Editing a minibinder against an Actinomycetes 3-hydroxyacyl-CoA dehydrogenase family protein

Target sequence: MPAPSIEQAALQAGYPTGPLALADEVSLLLVQRIRRQFEAAAGDGFERLPSHDLVDRLVDEHDRPGRAGGRGFYAYTQEGKRDGLWDGLAQLATDEGRAVPFDDLRDRFLFAEALDARRCLAEGVLRTEEDGNVGSILGIGYPAWTGGVLRFAAQHADFRGRALELAKRYGDRFVPA

Starting binder sequence: SLSSLSDEAVDAIKELFSDINRLFFLLFLIKNGWFKETDDSKRRRKEVEKFEEALKEDGKDPDFPFKIFS

Every structure and binding outcome here was computed, not measured.

1. The edit K50->I replaced a lysine in the binder's second helix that lay against target F38. With it, the complex was predicted to be tighter, and this design became the parent sequence. I50 kept F38 and also reached target Q37, probably because a branched hydrocarbon suited that partly aromatic surface better than a flexible, charged chain.

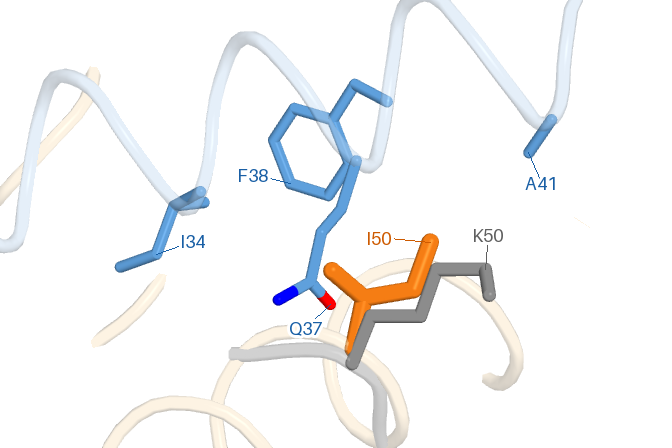
K50->I near target Q37 and F38, with the old side chain gray, the new one orange and target residues blue. In every panel, a dashed line is a polar contact in that particular model; the text goes by what most predictions agree on, which may be fewer bonds.

2. This design combined A12->S, N21->E, A54->R and F69->L. On the target, A12 had touched P50 and L54; N21 had hydrogen-bonded to E113; A54 had met I34; and F69 had covered P16, L22, G139 and I140. Together the edits hurt predicted binding and were dropped. Although R54 gained a hydrogen bond to target Q37, E21 put a negative charge beside target E113, and L69 lost target L22 and G139. Repulsion and lost packing were both plausible causes, but neither was tested alone.

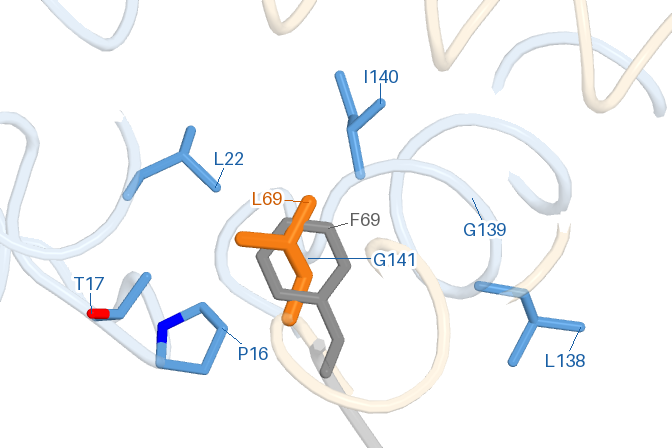
F69->L among target P16, L22, G139 and I140.

3. Next came L5->D, D40->E, S41->N and I68->A. L5 had nestled against target A3 and L92, with a backbone hydrogen bond to M1. D40 had met target E123, S41 had grazed E123 and V125, and I68 had rested on target L22 and E25. The predicted interface was worse than that of the parent sequence, which was retained. N41 stayed marginal, and the other three positions lost nearly all their contacts. Removing two hydrophobic side chains may have accounted for the decline.

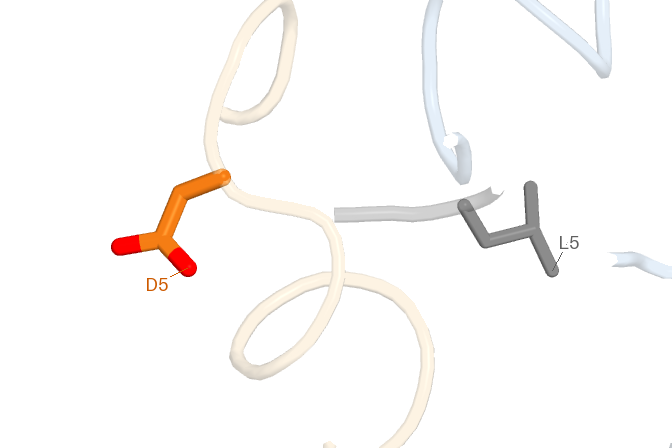
L5->D, with the old binder laid onto the new pose and no target residue near enough to draw.

4. N21->K changed the first-helix asparagine that hydrogen-bonded to target E113 and touched I140. When it was modeled, the complex was essentially unaffected, and the parent sequence stood. K21 formed a salt bridge with target E113 and a hydrogen bond to the I140 backbone. The cost of desolvating the lysine, or contacts lost at binder I20 and T38, may have offset those gains.

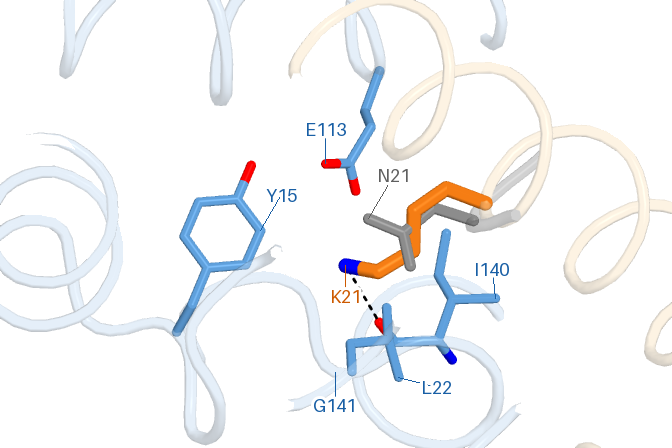
N21->K beside target E113 and I140.

5. D7->E, K14->E, N21->K and K36->Q were made together. D7 had only brushed target G97 and R98, while K14 lay on target L105 and F109, close to the like-charged R108. N21 had bonded to target E113, and K36 had run along target V125 to R127. The modeled complex was tighter, and all four edits entered the parent sequence. Salt bridges now joined E7 to target R98, E14 to target R108 and R173, and K21 to target E113; Q36 kept a backbone hydrogen bond to target V125. Better charge matching was the likely reason. N21->K alone had made no clear difference, and no single edit could be credited.

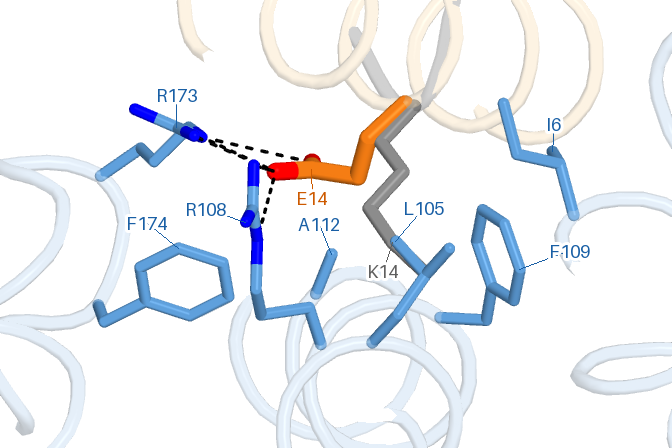
K14->E among target L105, R108, F109 and R173.

6. W34->K replaced a loop tryptophan resting on target D131 and V134. It neither helped nor hurt predicted binding appreciably and was not kept. K34 gave up V134 but formed a salt bridge with D131, apparently a fair exchange of packing for charge pairing.

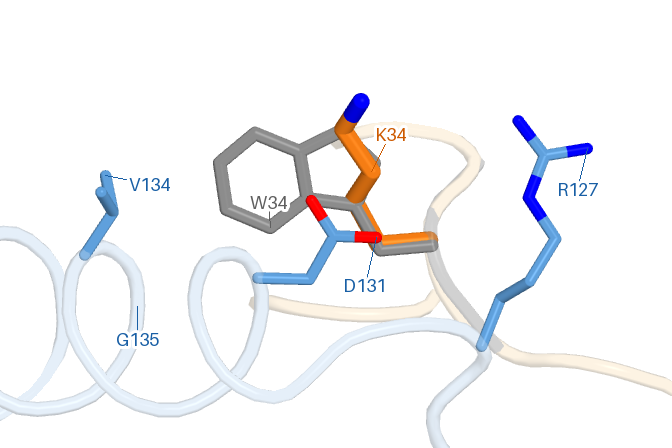
W34->K near target D131 and V134.

7. S18->Y, I20->D, K21->P and L29->G all fell in the first helix. S18 had skimmed target A112, I20 had touched target V31, K21 had bonded to target E113 and I140, and L29 had met target L126. The predicted interface was far worse than that of the parent sequence, and the edits were discarded. Y18 gained packing against target A112 and E113, but P21 lost both polar bonds, D20 hardly reached V31, and G29 had no lasting contact. Proline and glycine may have destabilized the helix, and aspartate was probably a poor match for valine, though these effects could not be separated.

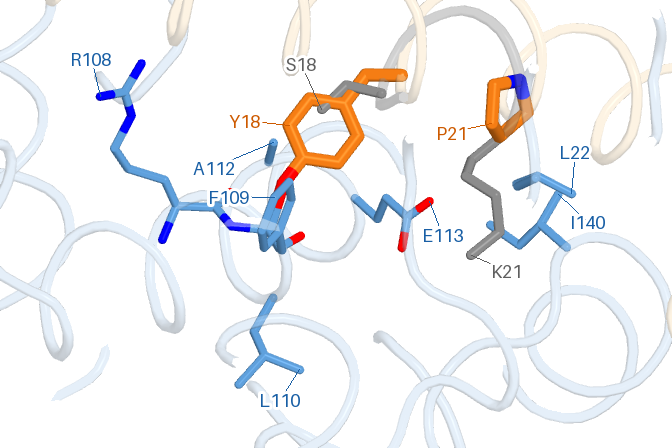
K21->P and S18->Y near target A112, E113 and I140.

8. F64->L shortened a third-helix side chain that leaned on target V26. In the model, the stability of the complex hardly changed, so F64 stayed. L64 lost V26 and only grazed target E25, suggesting that the ring contributed little or that small gains elsewhere compensated.

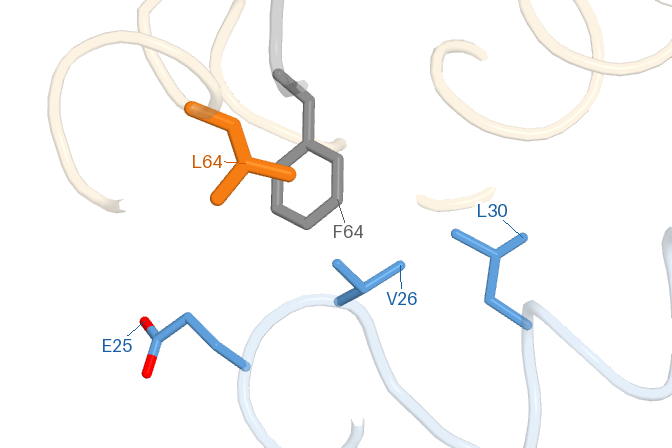
F64->L beside target E25, V26 and L30.

9. A9->M enlarged a first-helix residue touching target L92. The predicted complex was about as tight as before, and alanine was retained. Methionine found no additional partner, while binder L5 and S6 lost their own contacts with L92, so the extra bulk seemed merely to redistribute the interactions.

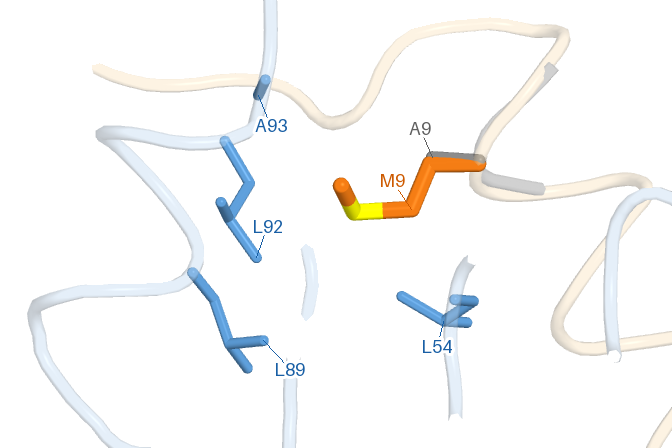
A9->M near target L89, L92 and A93.

10. E15->I removed a glutamate that touched target L49 and hydrogen-bonded to both the backbone and side chain of target S51. Computed binding was neither clearly helped nor hurt, and the edit was left out. I15 lay against target P50, S51 and R173, and binder D11 gained a salt bridge to R173, which perhaps made up for the missing hydrogen bonds.

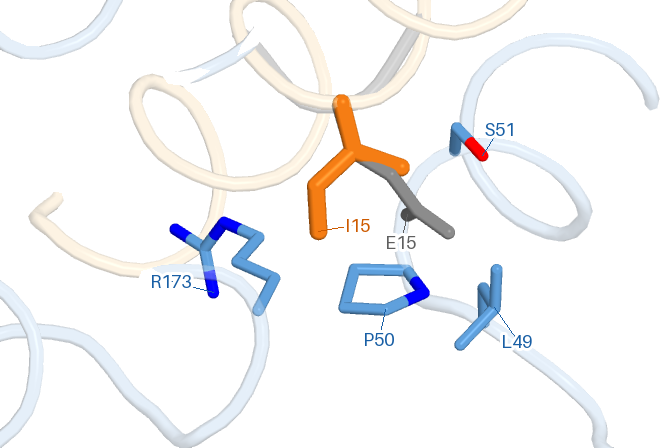
E15->I among target L49, P50, S51 and R173.

11. A54->E placed an acid where a second-helix alanine had met target I34. The predicted interface was about equal to that of the parent sequence, which remained unchanged. E54 kept I34, reached target Q37 and formed a salt bridge with target R33. Binder E57 lost its hydrogen bond to Q37, possibly canceling the benefit.

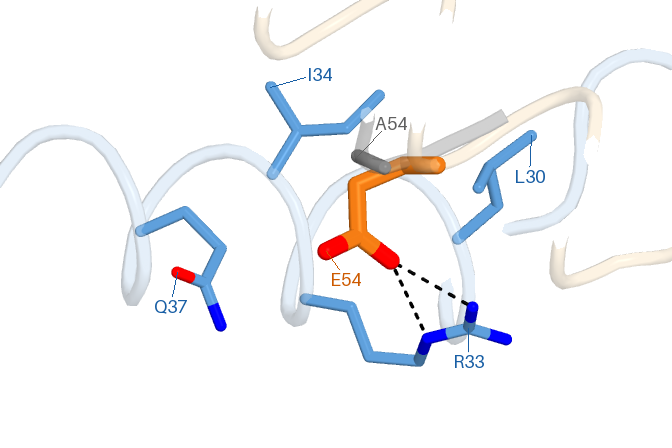
A54->E beside target R33, I34 and Q37.

12. F24->L replaced a first-helix ring spanning target V26 and I140. When modeled, it left the complex about as stable, and it was not adopted. L24 held I140 but lost V26. A smaller hydrophobic residue appeared sufficient, perhaps helped by binder I20 and I68 settling against target L22.

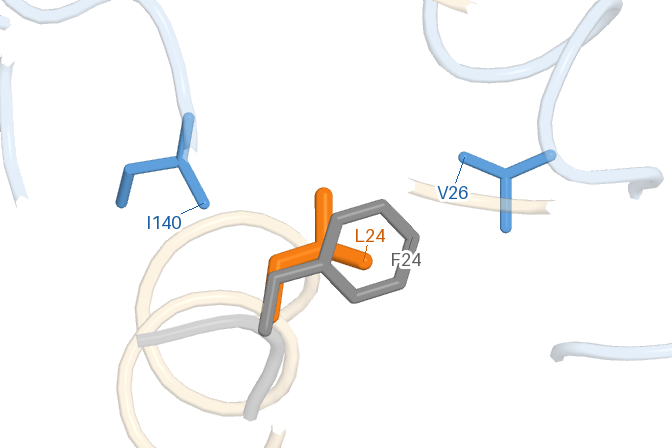
F24->L with target V26 and I140.

13. This design carried L2->R, E15->I, L29->I and D58->N. L2 had scarcely reached target P2, E15 had bonded to target S51, L29 had touched target L126, and D58 had lain on target L30 with a salt bridge to R33. The complex was predicted to be much the same, and none of the edits was kept. R2 made fuller contact with P2, I15 again traded hydrogen bonds for packing, I29 retained L126, and N58 held R33 through a hydrogen bond. Each position kept a partner, which may explain the indifference, although opposing effects could have been hidden.

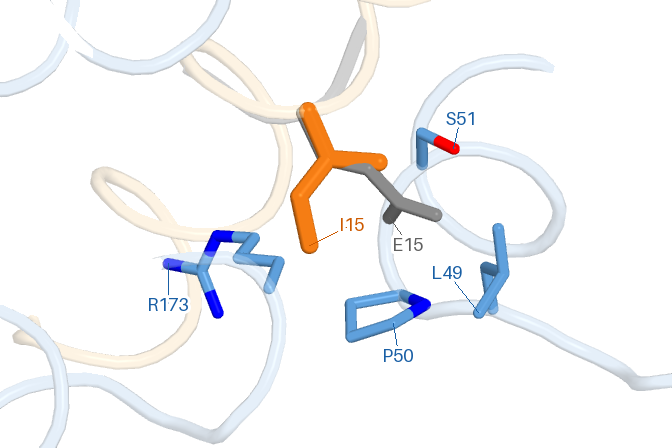
E15->I near target L49, P50, S51 and R173.

14. E14->D, I20->V, E53->L and L55->E were introduced together. E14 had paired with target R108 and R173, and I20 had rested on target V31; E53 and L55 had only brushed target Q37 and L30, respectively. The set hurt predicted binding and was dropped. D14 kept both salt bridges, but V20 made only glancing contacts, L53 had no steady partner, and E55 pressed against L30. Thinner packing at position 20 and a charge beside a target leucine were possible causes, though the shorter acid could not be excluded.

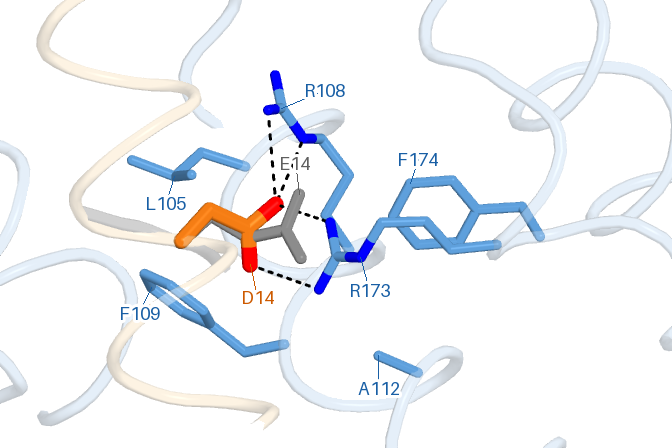
E14->D among target L105, R108, F109 and R173.

15. Q36->N shortened a loop residue that touched target V125 and R127 and shared a backbone hydrogen bond with V125. The predicted interface roughly matched that of the parent sequence, so Q36 stayed. N36 preserved those contacts and added a hydrogen bond to the backbone of target G124. Lysine, glutamine and asparagine all supported the V125 bond, suggesting that the main chain mattered more here than the side chain.

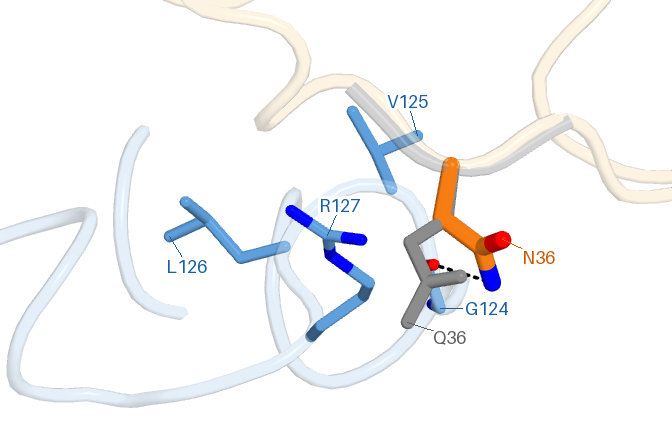
Q36->N along target G124, V125, L126 and R127.

The best design overall was the fifth, carrying D7->E, K14->E, N21->K, K36->Q and K50->I. It was predicted to bind far better than the starting binder, with a confidently modeled interface.

Final sequence: SLSSLSEEAVDAIEELFSDIKRLFFLLFLIKNGWFQETDDSKRRRKEVEIFEEALKEDGKDPDFPFKIFS

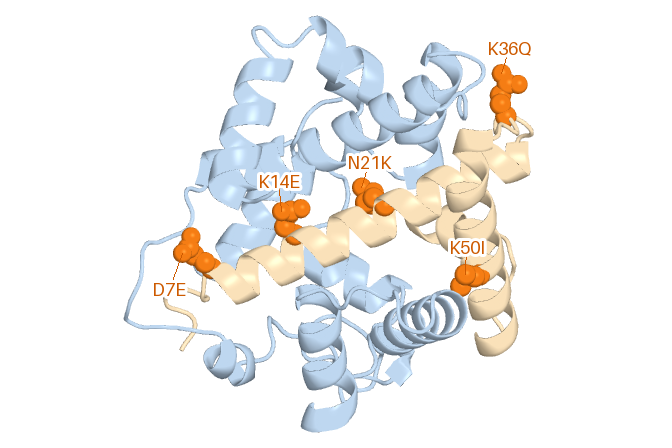
The whole final complex, with the target pale blue, the binder pale orange and side chains that differ from the start as orange spheres.

The predictions favored a first helix with charges complementary to the target: acids at binder positions 7, 11 and 14 facing target R98, R108 and R173, and lysine at 21 facing target E113, though that lysine gave no gain alone. Hydrophobic residues lay between and beyond them, with binder I13, L16, F17 and I20 against target I6, L20, L22, V31 and F109, and binder F24, F25 and F28 along target G132 to I140. Elsewhere, the favored design had backbone hydrogen bonds from binder residues 4 to 6 and 36, salt bridges from binder R44 to target D116 and E123, and isoleucine at 50 against target Q37 and F38, the only edit predicted to help on its own.

Binder positions 9, 15, 24, 34, 36, 54 and 64 tolerated the single edits tried, and one added salt bridge was not enough to improve predicted binding. On the evidence of combined edits only, the predictions disfavored like charges beside target R108 or E113, proline or glycine in the first helix, and smaller or acidic replacements for the hydrophobic binder residues at 5, 20, 55, 68 and 69.